Mutating a helical minibinder against a bacterial CYTH domain-containing protein

The target is a bacterial CYTH domain-containing protein, and the binder is a 63-residue minibinder.

Target sequence: MPLEIERKYLVTGMEWKQSASKPVRLCQKYIPLAAEQKGVIRIRIAGEKAFLTLKTPQVGISRGEFEYEIPPKDAEELMETFCPGHAVDKLRYIVEYEGKKWEIDEFLGSHAGLILAEIELSDAEESFAVPPWIGKEVSGDFHYSNSYLAGHPK

Starting binder: MSSAEEIKELEERRKEVRKKIRELLEFIMNTKDAEEQEKAIQEIIDLFKELREIREEEERLAQ

Predicted complex (target, then binder):
């Protein structure tokens, strides 16, 4: 089973932008599931590409992730047909720090002002250097999950 | 069977798989039973594996 293992943090400054890639705009919506179903079904438009993603329930900082690229027109149709909730809209930057790739998400729209950083790990115990712009760890806090944010626009 | 015919068959199979995925998403949206949703999610995961196999075979035929 392909695993996503990641840690998530609040970002406490803007210094990271000096070394950041050009951003990719991510717009994503969720297919509603029963309350007991802790997995995720997501449609994401990422620049000129689009994806259908399934995530299994989270265990610690890991979960199964199955992602398939789909035509953007299909993604738009799926969003209109199956995703009645609000979109999460954000800019994703890549920053390399001490040999590790960090994904920095600058939220737009209803969550504007929120900036989150994520680092993908090869295993849950992997160590890594922490950049100076990294703040409080929010891994495992579902209030900072994209699916929660989509369901709770501000 | 020629490579062109094999590629055409893979494209038709991809269309069938995409159609099945859409039908399963429609079922998931219209049910409130978590166990039925889990079964449909598992079917979609299996269909993703099939889409990956189709892509791998297309790449093999294209070299």
């Amino acid at each position: 089973m392909p695993l996503e293992i990641e840690r998530k943090y609040l970002v406490t400054g803007m210094e990271w932008k000096q070394s950041a890639s050009k951003p990719v705009r991510l717009c994503q919506k969720y297919i509603p599931l029963a309350a007991e179903q802790k997995g995720v079904i997501r449609i994401r438009i990422a620049g000129e590409k689009a994806f259908l993603t399934l995530k299994t329930p989270q265990v610690g900082i890991s979960r199964g992730e199955f992602e398939y690229e789909i035509p953007p027109k299909d993604a738009e149709e799926l969003m209109e047909t199956f995703c009645p909730g609000h979109a999460v809209d954000k800019l994703r930057y890549i920053v390399e720090y001490e040999g590790k790739k960090w994904e920095i998400d600058e939220f737009l729209g209803s969550h504007a002002g929120l900036i989150l950083a994520e680092i993908e790990l090869s295993d849950a115990e992997e160590s890594f250097a922490v950049p100076p712009w990294i703040g409080k760890e929010v891994s495992g806090d579902f209030h900072y999950s994209n699916s929660y944010l989509a369901g709770h626009p501000k | 069977m020629s490579s062109a015919e094999e590629i055409k068959e893979l494209e038709e199979r991809r269309k069938e798989v995409r159609k099945k995925i859409r039908e399963l998403l429609e079922f998931i949206m219209n049910t409130k039973d978590a166990e039925e949703q889990e079964k449909a999610i598992q079917e979609i995961i299996d269909l993703f594996k099939e889409l990956r196999e189709i892509r791998e075979e297309e790449e093999r035929l294209a070299q």

All structures and binding effects described here come from computation, and none has been measured.

The starting design lays two helices against a largely hydrophobic surface. From helix 1, binder L25, E26, I28 and M29 cover target I31, I41, F82 and P84, while binder R22 forms a salt bridge with target E77. From helix 2, binder I41, I44, I45, F48 and L51 lie across the target's strands, meeting its I41, L52, L54, F66 and Y68. Binder Q37 hydrogen-bonds to the backbone of a target loop.

Every mutation is in the binder. Each variant is built on and compared with the running best, initially the starting design.

1. L25V/L51A shortens two leucines: L25 rests against target I31, I41 and F82, and L51 against target Y68. The modelled interaction gets much weaker, and the binder can no longer be placed reliably. Removing hydrophobic bulk from both helices probably loosens the fit, though the two effects cannot be separated.

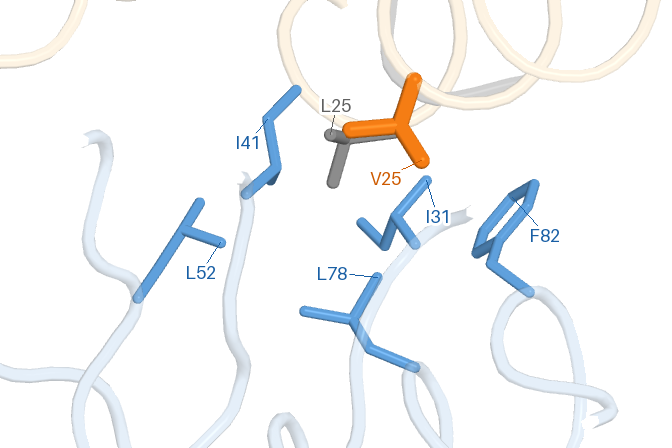
L25V is shown with target I31, I41, L52, L78 and F82, with the old side chain gray, the new one orange and target residues blue. In every panel, a dashed line is a polar contact in that particular model; a bond that most other predictions lack is treated as absent in the text.

2. In M29I/Q37M/E38S, the original M29 touches target F82 and P84, binder Q37 meets target L33 and A34, and binder E38 grazes target Q37. Predicted affinity decreases sharply, with no dependable binding arrangement. Methionine cannot reproduce glutamine's hydrogen bond to the backbone of target A34, which is one plausible cause.

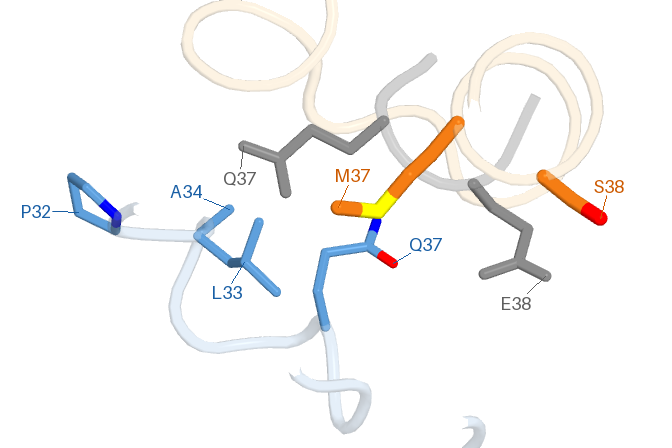
Q37M and E38S appear beside target P32, L33, A34 and Q37.

3. E38R/I44A/F48L alters helix 2, where E38 brushes target Q37, I44 contacts target L54, and F48 spans target L52, L54, F66 and Y68. Computed binding goes down, and the binder's position becomes uncertain. Shrinking both side chains over target L54 may leave it poorly covered, but the charge reversal could also matter.

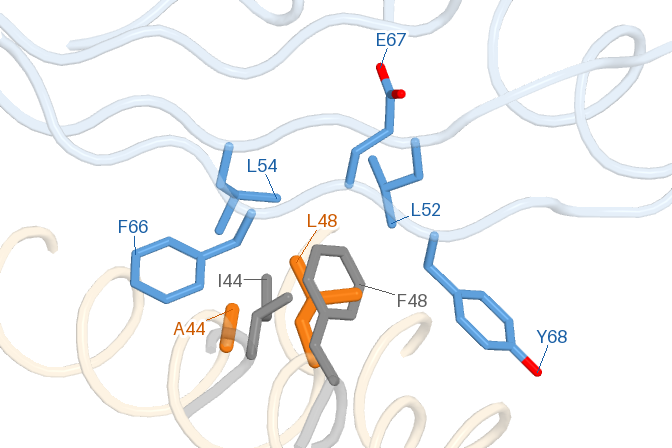
F48L and I44A are drawn with target L52, L54, F66, E67 and Y68.

4. E35R/E38G replaces two glutamates: E35 has no consistent target contact, and E38 only skims target Q37. The pair is predicted to boost binding and becomes the running best. R35 still has no steady partner and G38 stays marginal, but binder A34 now touches target E36. Removing negative charge near that acidic loop residue may allow a closer approach, as may the smaller glycine.

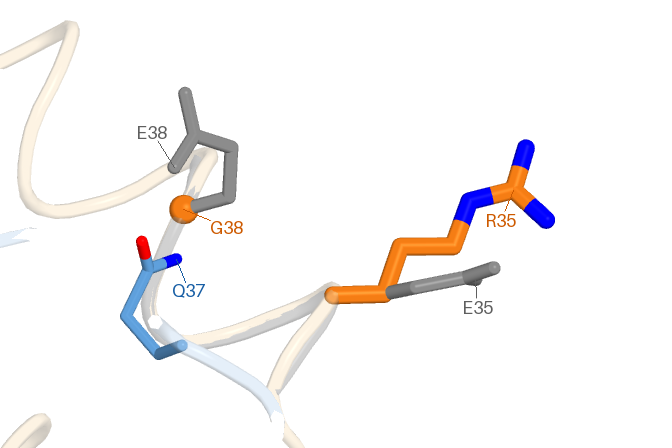
E38G and E35R are shown with target Q37.

5. Q37W/I45V changes the glutamine that contacts target L33 and hydrogen-bonds to target A34, along with the isoleucine on target F66. This is expected to reduce affinity greatly. The binder shifts: W37 meets target Q37 and G39, and V45 meets target F66 and Y68. The hydrogen bond disappears, binder A34 leaves target E36, and binder I41 leaves target Q37 and I41. The bulky indole seems a poor substitute for a polar anchor, although valine may share the blame.

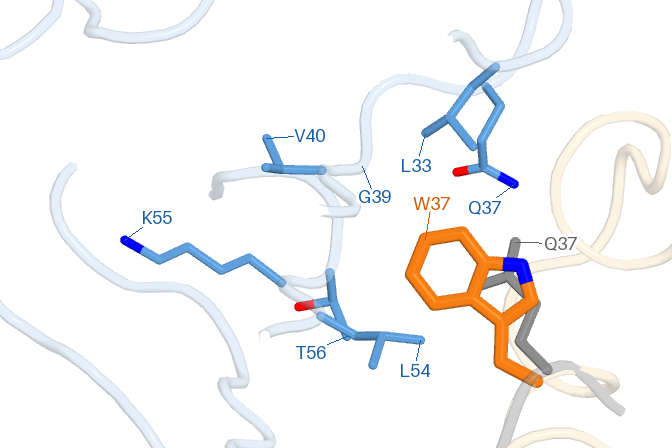
Q37W, with the old binder laid onto the new pose, appears among target L33, Q37, G39, V40 and L54.

6. I45Y puts an aromatic ring in place of the isoleucine against target F66. Predicted affinity decreases. Y45 reaches target L54 and T56 as well as F66, and binder R14 gains a hydrogen bond to target Y68, but binder I28 and I41 both lose touch with target I41. Accommodating the ring may cost more in hydrophobic packing elsewhere than it gains locally.

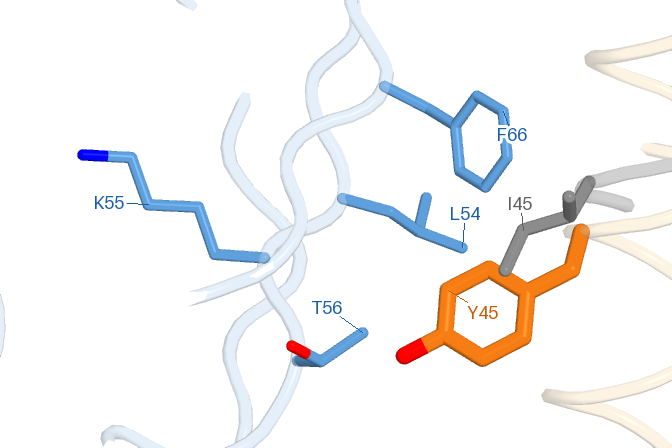
I45Y is drawn beside target L54, K55, T56 and F66.

7. R22F/Q37D/F48W spans both helices. In the running best, R22 lightly touches target F82, binder Q37 holds the target loop at L33 and A34, and F48 covers target L52, L54 and F66 through Y68. Computed binding goes down steeply, leaving no trustworthy pose. Aspartate is shorter than glutamine and lacks its hydrogen-bond donor, while tryptophan could crowd the strands, but no mutation can be singled out.

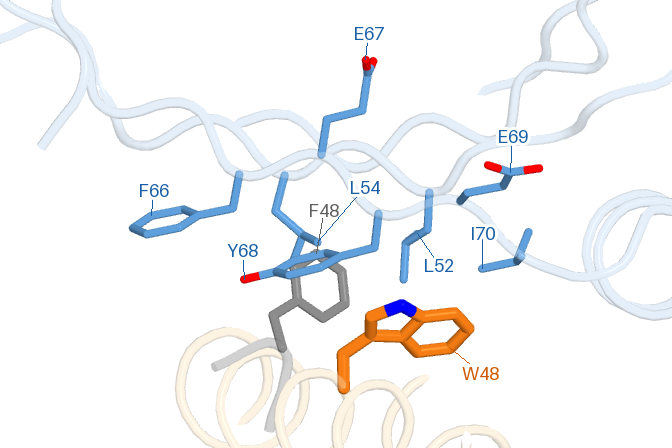
F48W is shown with target L52, L54 and F66 through I70.

8. A34I/I44M changes the alanine beside target E36 and Q37 and the isoleucine on target L54. The combination is predicted to diminish binding greatly, and no clear placement emerges. A branched side chain may not fit so close to the loop, or methionine may cover target L54 less well.

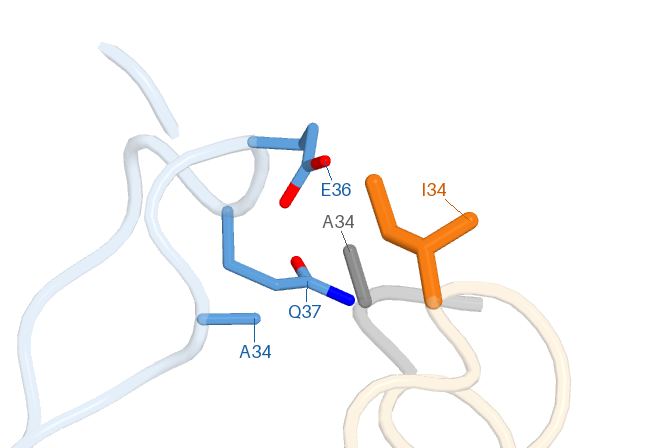
A34I appears next to target A34, E36 and Q37.

9. K32L/G38I/R55A involves peripheral residues. K32, in the binder's loop, grazes target A34, G38 grazes target Q37, and R55 has no regular partner. The modelled interaction gets far weaker, with the pose unresolved. The sparse original contacts do not explain this, although isoleucine at binder position 38 might obstruct the target loop.

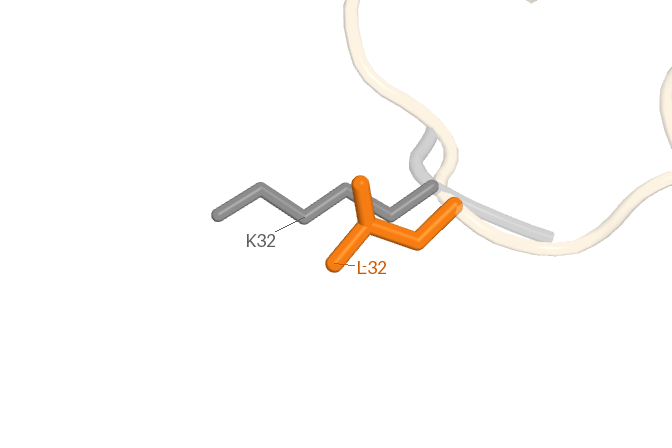
K32L is shown with no target residue close enough to draw.

10. I41M replaces the binder isoleucine lying among target L33, Q37, I41 and L54. Predicted affinity increases substantially, making this the running best. M41 keeps those partners and adds target G39, while binder I45 gains target L54. The longer, unbranched methionine probably follows the surface between loop and strands better than isoleucine can. Here the gain belongs to a single mutation.

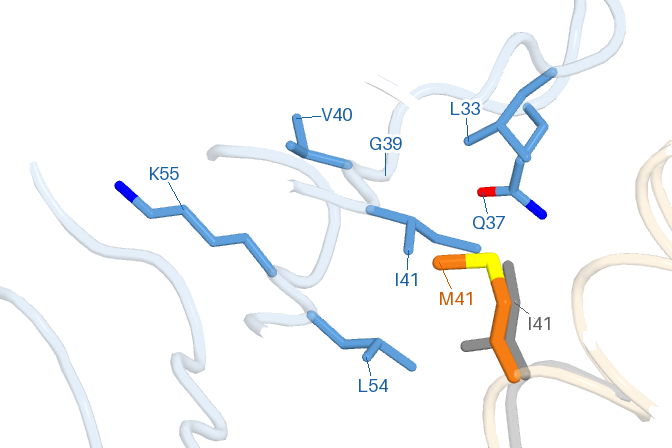
I41M is drawn among target L33, Q37, G39, I41 and L54.

11. R14E/R18F/M29Y alters helix 1, where R14 lacks a steady contact, R18 touches target P71, and M29 lies against target F82 and P84. Computed binding goes up, and all three mutations are carried forward. E14 hydrogen-bonds to target Y68, F18 meets target I70, and Y29 adds target P32 to methionine's partners. Binder L25 also gains target L78, and binder R55 lies against and hydrogen-bonds to target Y68. Aromatic rings plausibly suit these nonpolar patches, though the credit cannot be divided.

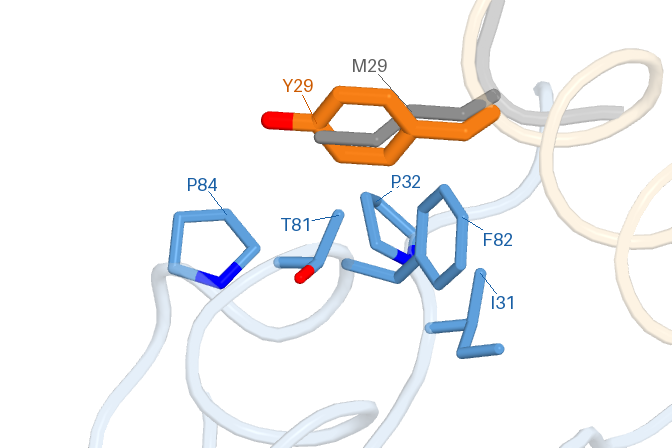
M29Y is shown with target I31, P32, T81, F82 and P84.

12. I45A/R52Y trims the isoleucine on target L54 and F66 and replaces an arginine in faint contact with target E67 and Y68. Predicted affinity is essentially unchanged, so the running best stands. A45 retains only target F66, while Y52 lies against target E67 and Y68 and hydrogen-bonds to the E67 backbone. Binder R55 loses a hydrogen bond to the backbone of target E69. The gains and losses may cancel.

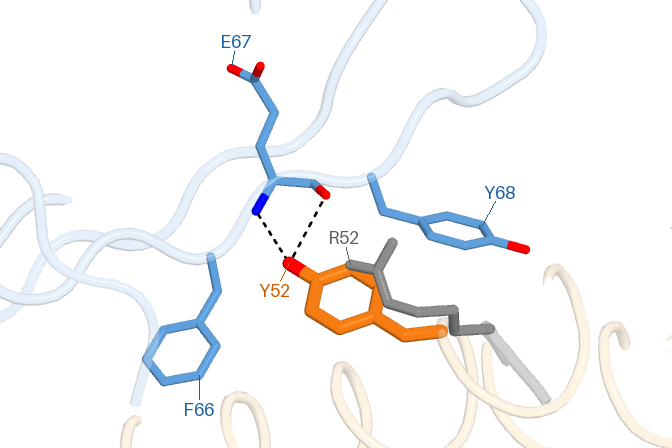
R52Y appears alongside target F66, E67 and Y68.

13. In E14V/L25M/I45L, the original E14 hydrogen-bonds to target Y68, L25 contacts target I31, I41, L78 and F82, and I45 contacts target L54 and F66. The set is expected to reduce affinity. V14 loses the hydrogen bond, M25 trades target I41 for L52, and L45 keeps the same partners. Binder F48 also loses target L54 and E67, and binder R55 its bond to target E69. Lost polar contacts and altered packing could both contribute.

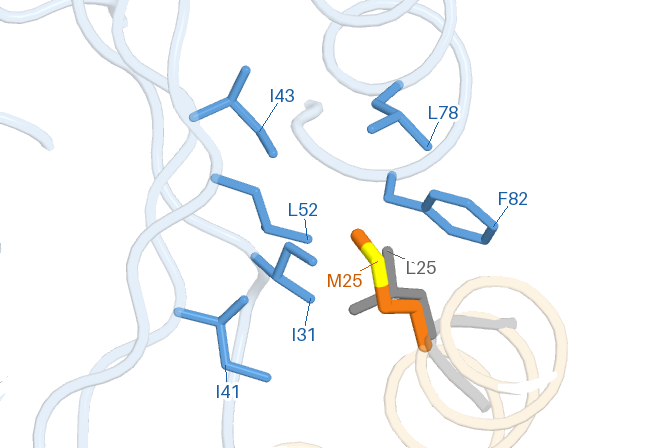
L25M is drawn with target I31, I41, I43, L52, L78 and F82.

14. E26A/I28T changes the glutamate against target F82 and the isoleucine against target I41. Computed binding stays about level, and neither mutation is kept. Both new residues retain those partners, while binder L25 gains target L52 and binder Y29 gains target I31. Smaller side chains seem sufficient at these positions.

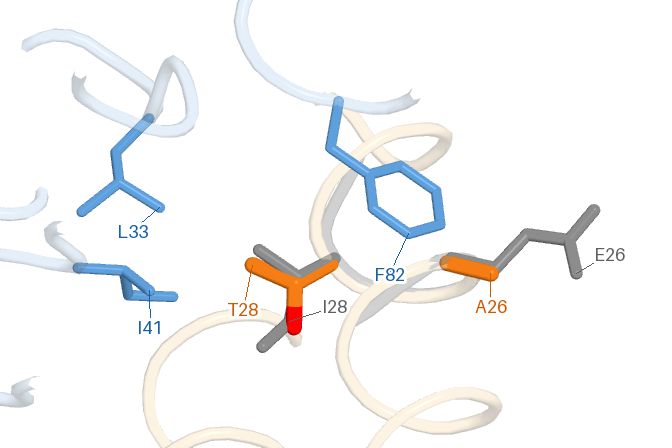
I28T and E26A are shown with target L33, I41 and F82.

15. I21V/F48I/K49M affects I21, which just reaches target L52; F48, which covers target L52, L54 and F66 through Y68; and K49, which has no stable contact. The modelled interaction gets stronger, and this variant becomes the running best. V21 remains marginal, I48 keeps only target F66 and Y68, and M49 joins it on F66. Binder F18 gains target Y68, while binder L25 loses target L78. Aliphatic side chains may fit well around the target's aromatic rings, though no mutation is isolated here.

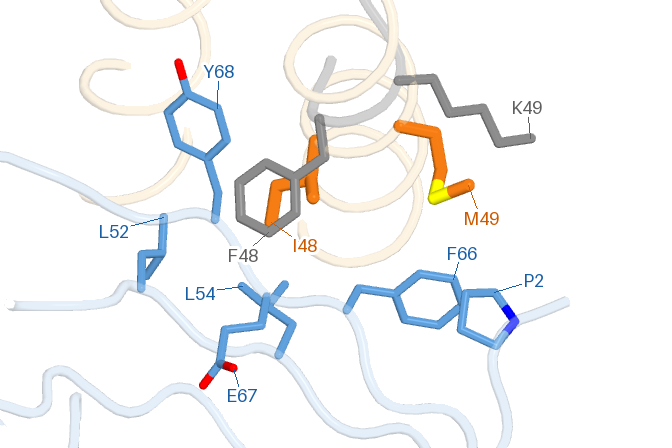
F48I and K49M appear with target P2, L52, L54, F66, E67 and Y68.

16. E26D shortens the acidic side chain resting on target F82. Predicted affinity hardly moves, and the running best keeps glutamate. D26 still touches the same ring, suggesting that side-chain length matters little here.

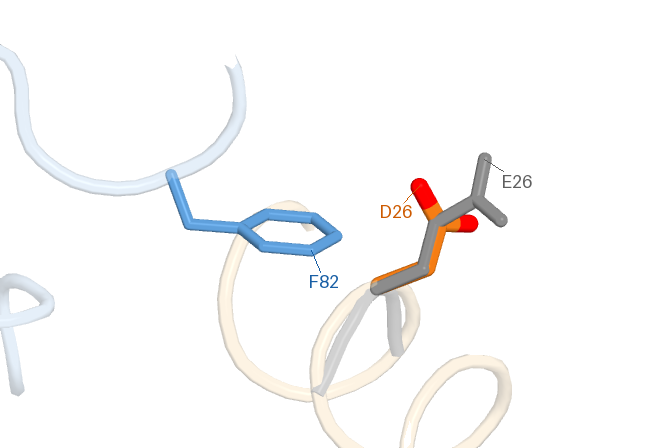
E26D is shown beside target F82.

17. R22Y/Y29G/M41R replaces three well-connected residues. R22 forms a salt bridge with target E77 and touches its L78 and F82; Y29 covers target P32, F82 and P84; and M41 lies among target L33, Q37, G39, I41 and L54. Computed binding goes down drastically, and the binder has no reliable placement. Losing the salt bridge, removing a ring and putting charge into a largely nonpolar site are all plausible causes.

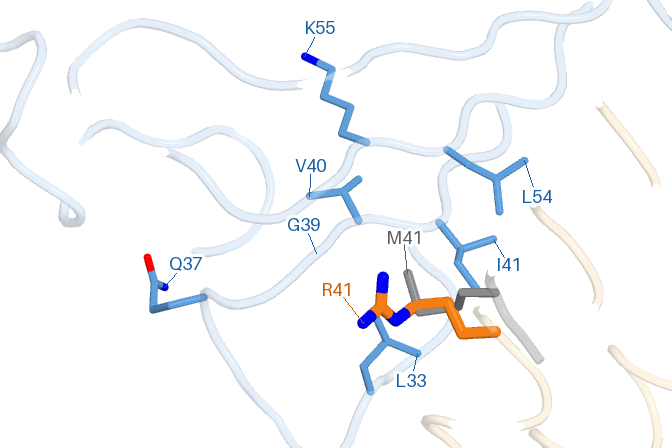
M41R is drawn among target L33, Q37, G39, I41 and L54.

18. F18W/M49K enlarges the ring on target Y68 and I70 and returns the methionine on target F66 to lysine. The modelled interaction is about as strong as before, so the running best is retained. W18 additionally reaches target L52 and L78, and K49 still contacts target F66, presumably through its hydrocarbon stem. Both mutations may be neutral, or they may offset each other.

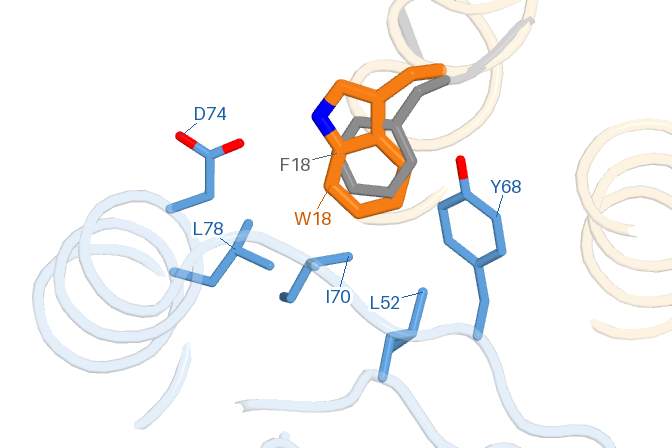
F18W is shown with target L52, Y68, I70, D74 and L78.

The best design overall is variant 15, which carries R14E/R18F/I21V/M29Y/E35R/E38G/I41M/F48I/K49M. Its predicted binding is much stronger than that of the starting design, and its interface is modelled with confidence.

Final binder: MSSAEEIKELEEREKEVFKKVRELLEFIYNTKDAREQGKAMQEIIDLIMELREIREEEERLAQ

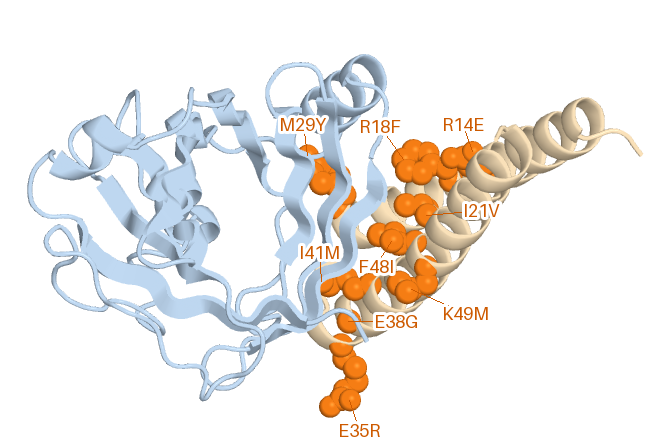
The whole final complex shows the target in pale blue and the binder in pale orange, with side chains that differ from the start as orange spheres.

For this target, the predictions favor a hydrophobic face across both helices, with polar anchors at its edges. The clearest preference is for methionine at binder position 41, between the target's loop and strands. On helix 1, the favored combination has leucine at 25 and aromatic rings at 18 and 29, covering target I31, I41, I70 and F82. On helix 2, it has aliphatic side chains at 44, 45, 48, 49 and 51 over target L54, F66 and Y68.

Around that face, binder Q37 hydrogen-bonds to the backbone of target A34, binder R22 pairs with target E77, and binder E14, R52 and R55 hydrogen-bond to the target strand from E67 to E69. Small residues at binder positions 34 and 38, with less negative charge nearby, appear to suit the target loop. Binder position 26 tolerates shorter side chains.

The predictions argue against tyrosine at binder position 45. Less certainly, because the mutations came in groups, they also disfavor replacing binder Q37, adding branched bulk beside the target loop, putting charge at binder position 41, or shrinking binder L25 and L51 or I44 and F48 together.